Client: The target is a DNA-binding LysR family transcriptional regulator from Granulicella arctica, possibly just one domain of it.

Target sequence: MPLLASFMDRFPKVDVVLDLKDFANLSTHDWDVQLAAGILADSSHVARRITQISLRLYASAKYISRRGAPETFADLGQHDIVDKHWVNGISPWLDEAGTQQIAIKPRLVVNDMIAIVHAVREGAGIGWVPTLLAQQTYEADRLVTVLPYLKPAPIPVYAIFPRRRTASPKVRVFVDFLAEAFAARKLTHGRQE

Starting minibinder: SPLFVIPKLLPEDDDATEEEILDFAMDQLRDFAKEAEAKGLELSVAYVFAKPLISFYEKKKAQ

Predicted complex (target, then binder):
């Protein structure tokens, strides 16, 4: 875990995240295995599901201190929502029964998940955060679960490799290790249902 | 979207042992983690996955 002091000196820029994604996209022939989250459509690659990411609604203690915590789904209309564009238009925003996708009116729209996490930590509002990221927060920056009964479907995480590498023992050894590590560890984002 | 990329596991030589394959992959994850720390990306899913993978391997290897 990074120290709070080092975190306060750094503002992660969306540019840095885009540089990593751009490098990965530009260097598709230079990698053996990629770990990726979300729905995949590329038939030139093989994907093996190895884990998942659970999303929960969070706000910072600072936001809660200022605005209170919503007690019901309807209370969200009185709160500041931080959102982003979701992959393939598939949003974690569901009706209260958890069955139908709904539109919500966000106060702030950001570009990616890291930006949601930073905005929520700064007290800009309530947003969907991976549980595993929320657990990396401490003290005054701690994220608090909001409306914890809202549990959208988890985001699958895949090990991806080129189809030509399907017979590679090296790819199989590493992908099997990934699957074993995540199965044995039980990622914390799934423990708090 | 990509979380992290392992550009190469080892040369195409079939002689590498499972331990050698994983040691090489872990070195790449360690390099990735160091770069993420230098850039302030510790609150990324990629970083949060990479660090426990390294730790899991080290623990398993010590057994």

Consultant: All structures and outcomes here are computed predictions, not measurements.

Client: The first step combines p.Ala16Val, p.Leu22Met and p.Leu41Phe. Binder Ala16 has no steady contact, Leu22 in helix 1 rests on target Val173, Phe174 and Phe177, and loop residue Leu41 grazes target Ile114. Is this variant predicted to bind better?

Consultant: No, worse. Val16 stays uninvolved, Met22 keeps the same partners, and Phe41 meets target Phe23 and Ile114. Binder Ile21 and Phe49 each lose a hydrophobic contact, but no single mutation can be blamed.

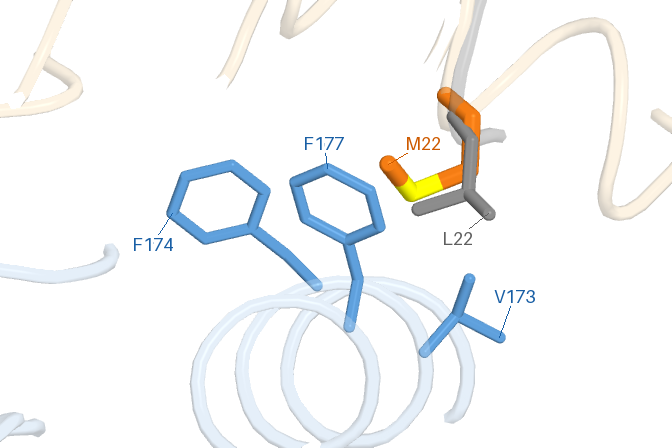
p.Leu22Met by target Val173, Phe174 and Phe177, with the old side chain gray, the new orange and the target blue. Each close-up shows one of several predicted models, with close polar atoms joined by dashes; a bond that most other predictions lack is treated as absent in the text.

Client: Take p.Pro7His, p.Glu42Trp and p.Leu43Gln. Binder Pro7 pairs its strand backbone with target Asp32. In the loop, Glu42 has no steady partner and Leu43 lies against target Arg121 and Gln136. Does the modelled grip tighten?

Consultant: Seemingly not; it loosens. Gln43 hydrogen-bonds to Arg121, but Trp42 only brushes Gln136 and His7 loses the backbone bond. Weaker strand pairing may be the cost.

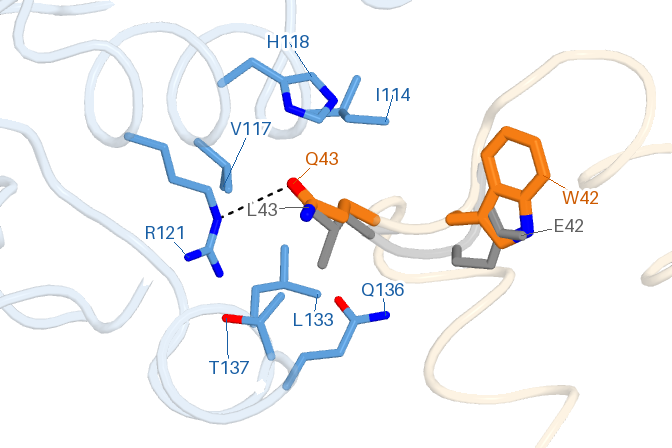
p.Leu43Gln and p.Glu42Trp near target His118, Arg121 and Gln136.

Client: Would you expect p.Leu43Asp alone, replacing that leucine beside target Arg121 and Gln136, to destabilise the complex?

Consultant: No, the complex is predicted to be stabilised. Asp43 forms a salt bridge with Arg121 and a hydrogen bond to target His118. A carboxylate probably suits this basic patch better than a hydrocarbon. This becomes the running best.

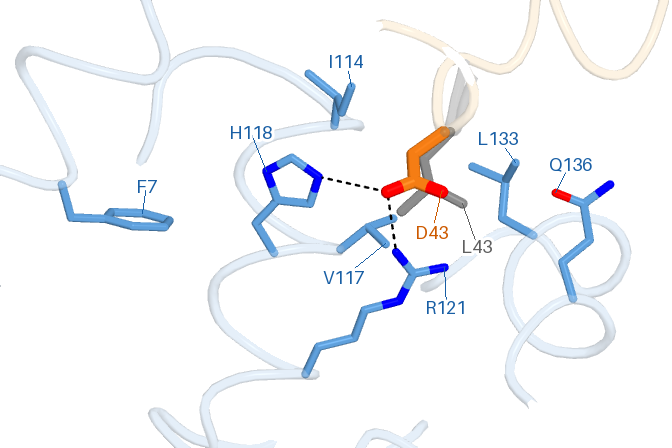
p.Leu43Asp near target His118 and Arg121.

Client: Binder Lys8, on the strand, forms a salt bridge with target Asp30. Rate p.Lys8Ile: helps, hurts or neutral?

Consultant: It helps, in the prediction, and the pose shifts. Ile8 pairs its backbone with target Asp32 and Val33 and nestles against Phe174, a role binder Ile6 had at the start. The strand thus slides two residues, and binder Ser1 leaves target Ala37 for Lys84 and His85. Isoleucine favors strands and can shed water against Phe174, which plausibly supports this alignment. It joins Asp43 in the running best.

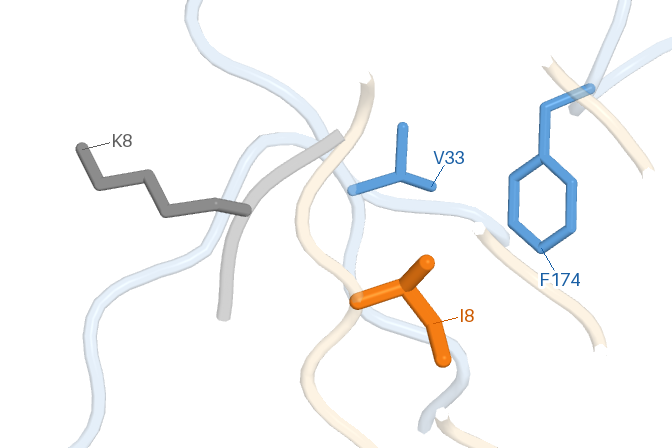
p.Lys8Ile by target Val33 and Phe174, with the old binder laid onto the new pose.

Client: Binder Ile6 now pairs with target Leu35, Ile8 sits against Phe174, and Val48 in helix 2 touches Leu132 and Leu133. What would you anticipate from p.Ile6Leu, p.Ile8Tyr and p.Val48Ala?

Consultant: A decline in predicted binding. Leu6 and Tyr8 keep the same partners, but Ala48 hardly reaches the leucines, and binder Ser1 loses its bonds to target Lys84 and His85. Tyrosine's bulk may unsettle the strand, though its effect isn't isolated.

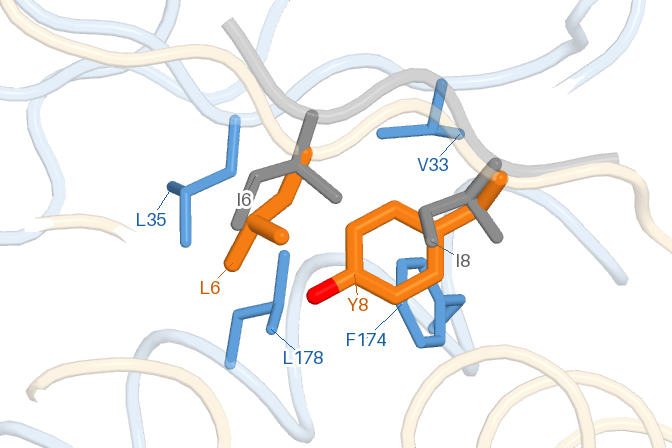
p.Ile8Tyr and p.Ile6Leu among target Val33, Leu35, Phe174 and Leu178.

Client: Binder Glu18, in helix 1, leans on target Val173. Say what p.Glu18Asp does to the interaction.

Consultant: Nothing notable is predicted. The shorter acid still reaches Val173, so the extra carbon seems dispensable. The running best keeps Glu18.

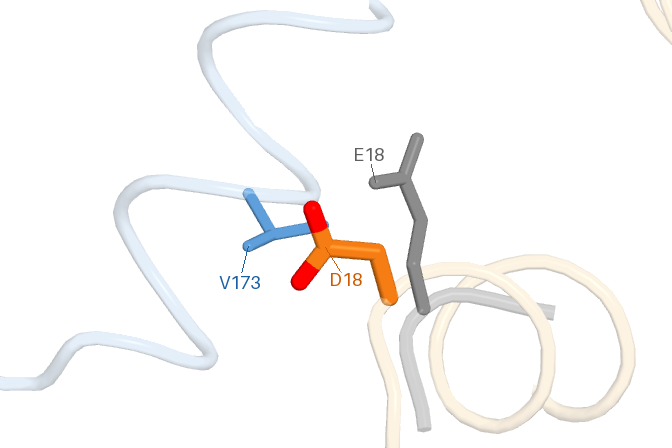
p.Glu18Asp beside target Val173.

Client: Binder Leu41 now touches target Phe23 and Ile114. Is p.Leu41Tyr predicted to make a better binder?

Consultant: No, a comparable one. The ring meets the same two residues and its hydroxyl finds no partner, so it appears to add little. Leu41 stays.

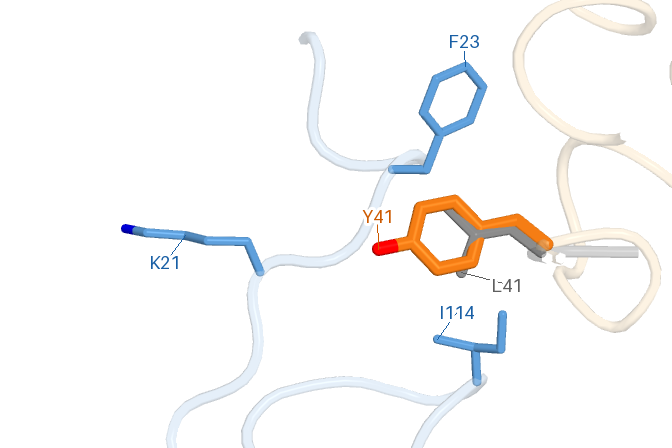
p.Leu41Tyr near target Phe23 and Ile114.

Client: Binder loop residue Asp14 forms a salt bridge with target Lys170. Does p.Asp14Glu hold on more tightly?

Consultant: Seemingly not; the computed grip stays similar. Glu14 makes the same bridge, the flexible lysine presumably accommodating either length. Asp14 stays.

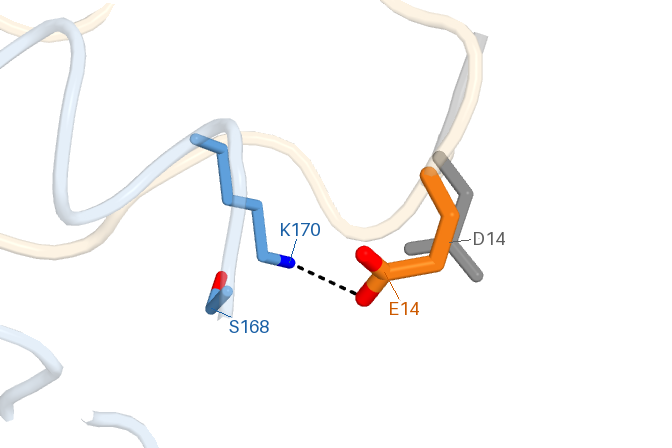
p.Asp14Glu near target Ser168 and Lys170.

Client: Binder Phe49, in helix 2, sits among target Thr51, Ile53, Leu132 and Phe182. Would you expect p.Phe49Lys to destabilise the complex?

Consultant: No, predicted stability stays about the same. Lys49 gives up Ile53 and Leu132, but keeps its other two neighbours and hydrogen-bonds to Thr51 and the backbone of target Gln52. Those bonds may offset the lost packing. The mutation isn't kept.

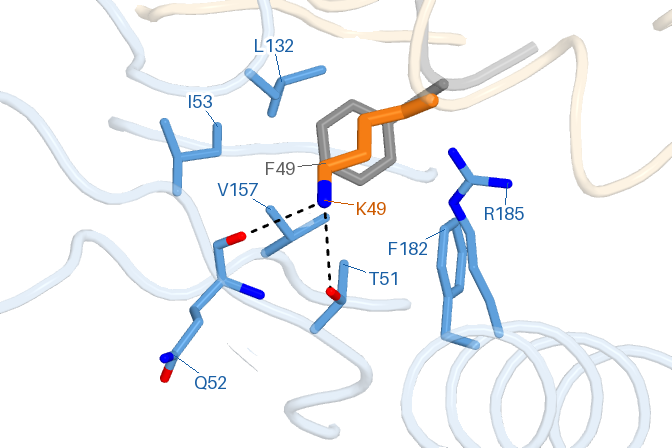
p.Phe49Lys among target Thr51, Gln52, Ile53, Leu132 and Phe182.

Client: Rate p.Phe49Tyr, replacing the same phenylalanine among those four target residues.

Consultant: Neutral, as modelled. Tyr49 keeps all four and adds a hydrogen bond to the Gln52 backbone, which perhaps only repays the cost of taking its hydroxyl out of water. Phe49 stays.

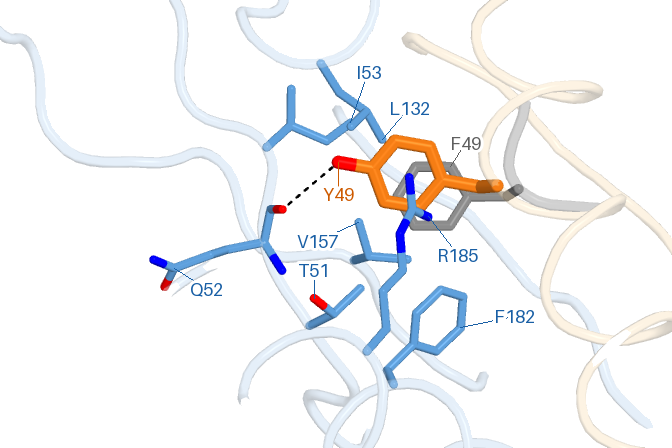
p.Phe49Tyr among target Thr51, Gln52, Ile53, Leu132 and Phe182.

Client: Binder loop residue Glu12 grazes target Lys170, Leu22 rests on Val173, Phe174 and Phe177, and Leu41 meets Phe23 and Ile114. What would you anticipate from p.Glu12Gly, p.Leu22Trp and p.Leu41Thr?

Consultant: A predicted decline. Gly12 remains marginal, Trp22 loses Phe174, and Thr41 loses Phe23 and scarcely reaches Ile114. Binder Asp14's salt bridge also goes. Poorer hydrophobic fit is a plausible cause, but the mutations can't be separated.

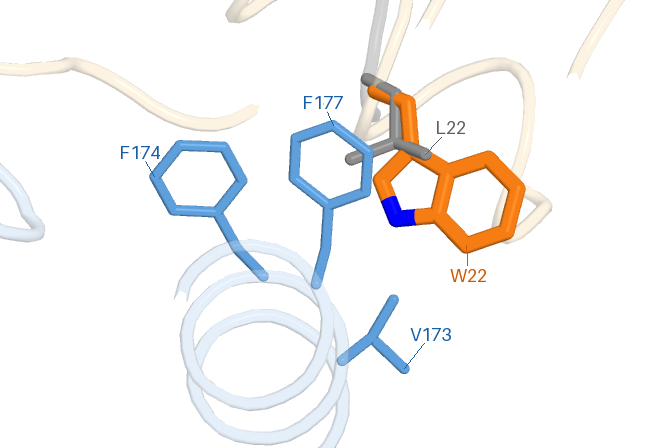
p.Leu22Trp by target Val173, Phe174 and Phe177.

Client: Binder Ser1 hydrogen-bonds to target Lys84, His85 and Asn111. Say what p.Ser1Gly does.

Consultant: The modelled interaction holds. Gly1 loses the side-chain bonds but keeps the backbone ones to Lys84 and His85, suggesting the hydroxyl matters little. Ser1 stays.

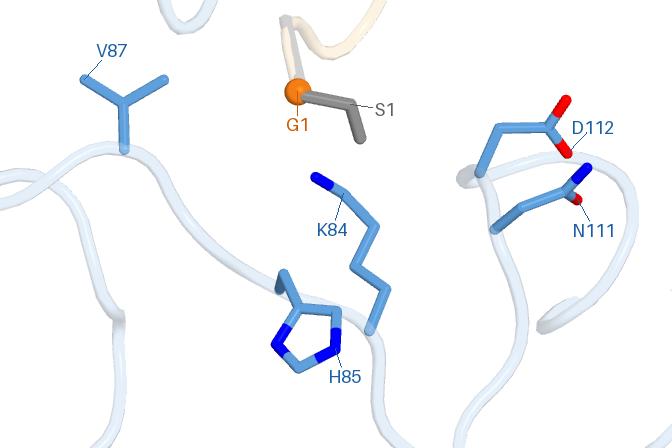
p.Ser1Gly near target Lys84, His85 and Asn111.

Client: Binder Val5, on the strand, touches target Gln34. Is p.Val5Met predicted to bind better?

Consultant: No, comparably. Met5 also reaches target Ser27 and Ala36, but ordering a flexible side chain may cancel that gain. Val5 stays.

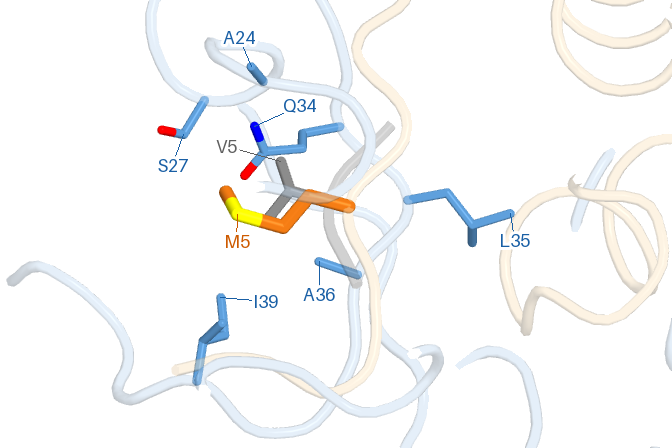
p.Val5Met near target Ser27, Gln34 and Ala36.

Client: Binder Ile8 pairs with target Asp32 and Val33 and rests on Phe174. Does p.Ile8Arg grip more tightly?

Consultant: Seemingly not; the predicted grip is far looser. Arg8 loses the pairing and Phe174, merely brushing Asp32. The strand slips back toward its starting alignment, with binder Ser1 at target Ala37. As with the original lysine, a long, charged side chain seems unsuited to the hydrophobic spot by Phe174. Ile8 stays.

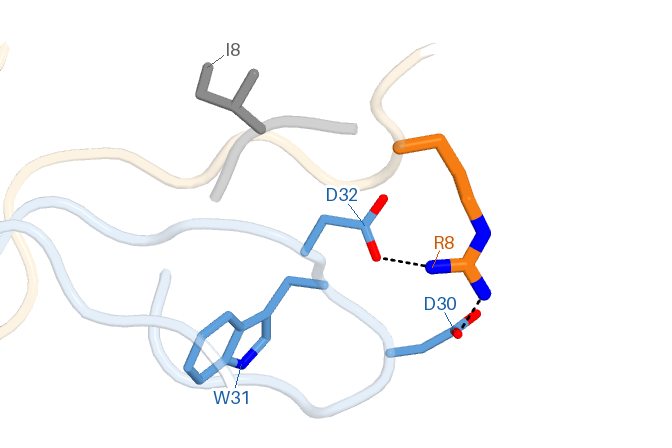
p.Ile8Arg near target Asp30, Trp31 and Asp32, with the old binder laid onto the new pose.

Client: Binder Val5 touches target Gln34, and loop residue Leu9 touches Asp30 and Trp31. Phe56, in helix 2, covers target Phe177, Glu180, Ala181 and Ala184. Would p.Val5Ser, p.Leu9Tyr and p.Phe56Tyr destabilise the complex?

Consultant: No, computed stability is much the same. Ser5 hydrogen-bonds to Gln34, Tyr9 to Asp30 and Tyr56 to Glu180. Water can satisfy such groups too, which may explain the lack of gain. None is kept.

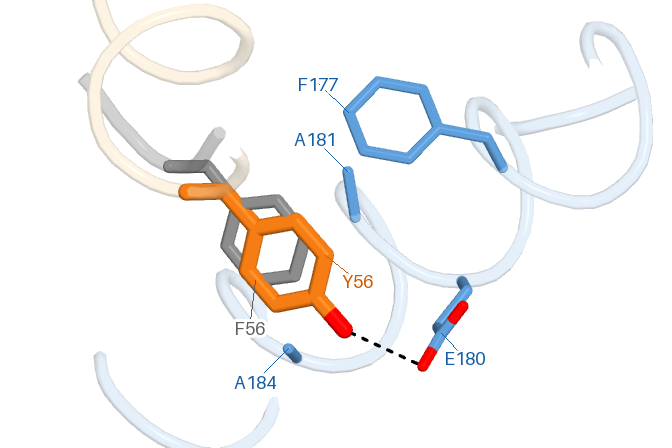
p.Phe56Tyr by target Phe177, Glu180, Ala181 and Ala184.

Client: Binder Ile6 pairs with target Leu35, Asp31 in helix 1 has no steady contact, and Pro52 in helix 2 touches target Arg185. Rate p.Ile6Leu, p.Asp31Gly and p.Pro52Tyr together.

Consultant: They help, by prediction. Leu6 keeps the pairing and Gly31 stays uninvolved. Tyr52 lies against target Ala181, Phe182 and Arg185, hydrogen-bonding to the backbones of Ala181 and Arg185. That broader contact, and removing a helix proline, could explain the gain, although no variant isolates it. All three enter the running best.

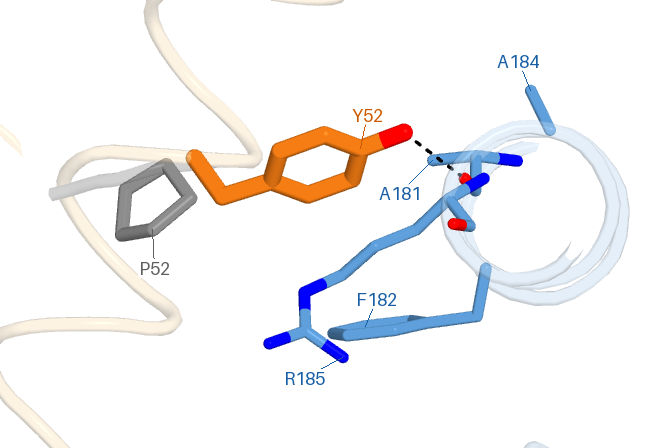
p.Pro52Tyr by target Ala181, Phe182 and Arg185.

Client: Binder Leu9 touches target Asp30 and Trp31, Lys39 in helix 1 grazes Leu26, and Val48 touches Leu132. What would you anticipate from p.Leu9Lys, p.Lys39Glu and p.Val48Ala?

Consultant: Essentially no predicted change. Lys9 keeps only Asp30, Glu39 still grazes Leu26, and Ala48 skims target Leu132 and Leu133. These positions seem peripheral, and none of the mutations is kept. Since Leu6 and Ala48 have now each been tolerated, suspicion for their earlier joint decline leans toward Tyr8.

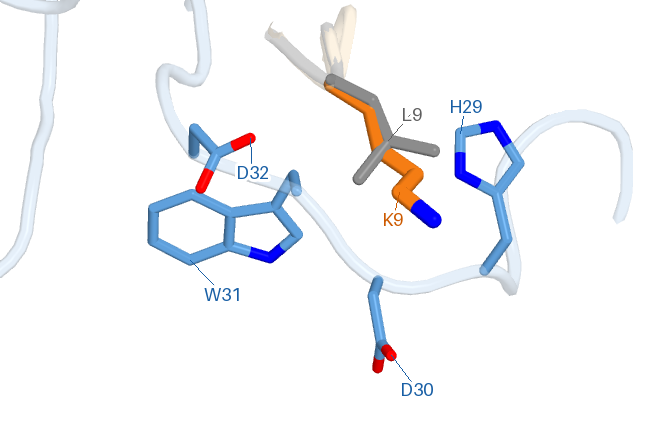
p.Leu9Lys near target Asp30 and Trp31.

Client: Which design is best overall?

Consultant: The one carrying p.Ile6Leu, p.Lys8Ile, p.Asp31Gly, p.Leu43Asp and p.Pro52Tyr. It is predicted to bind far better than the start, with a confidently modelled interface.

Final sequence: SPLFVLPILLPEDDDATEEEILDFAMDQLRGFAKEAEAKGLEDSVAYVFAKYLISFYEKKKAQ

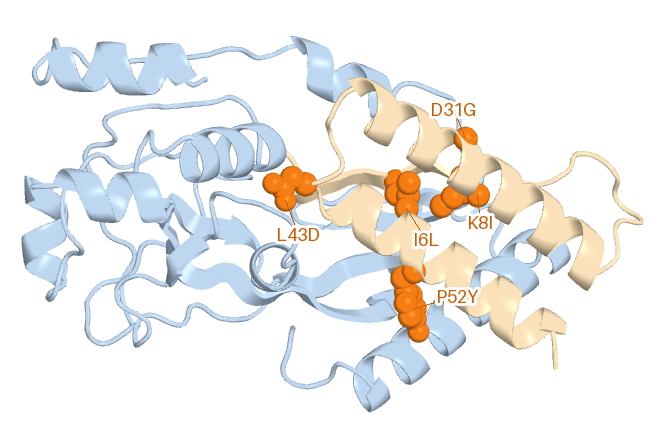
The final complex, target pale blue and binder pale orange, with side chains that differ from the start as orange spheres.

Client: What does this target want from a binder?

Consultant: The predictions favor a strand paired along target Asp32 to Ala37, with isoleucine at binder position 8 against target Phe174. They also favor aspartate at binder position 43, facing target Arg121. These two choices have the clearest support.

Binder Leu10, Leu22, Leu53 and Phe56 provide hydrophobic cover for the target helix bearing Phe174 and Phe177. Tyrosine at binder position 52 extends that cover, though it shares credit with two other mutations. Binder positions 1, 5, 14, 18 and 49 tolerate the alternatives tried, and position 41 accepts leucine or tyrosine.

Above all, the predictions argue against a positive charge at binder position 8. Less certainly, they disfavor tyrosine there, replacing Leu22, or disturbing the strand at Pro7. Extra hydrogen bonds alone often bring no predicted gain.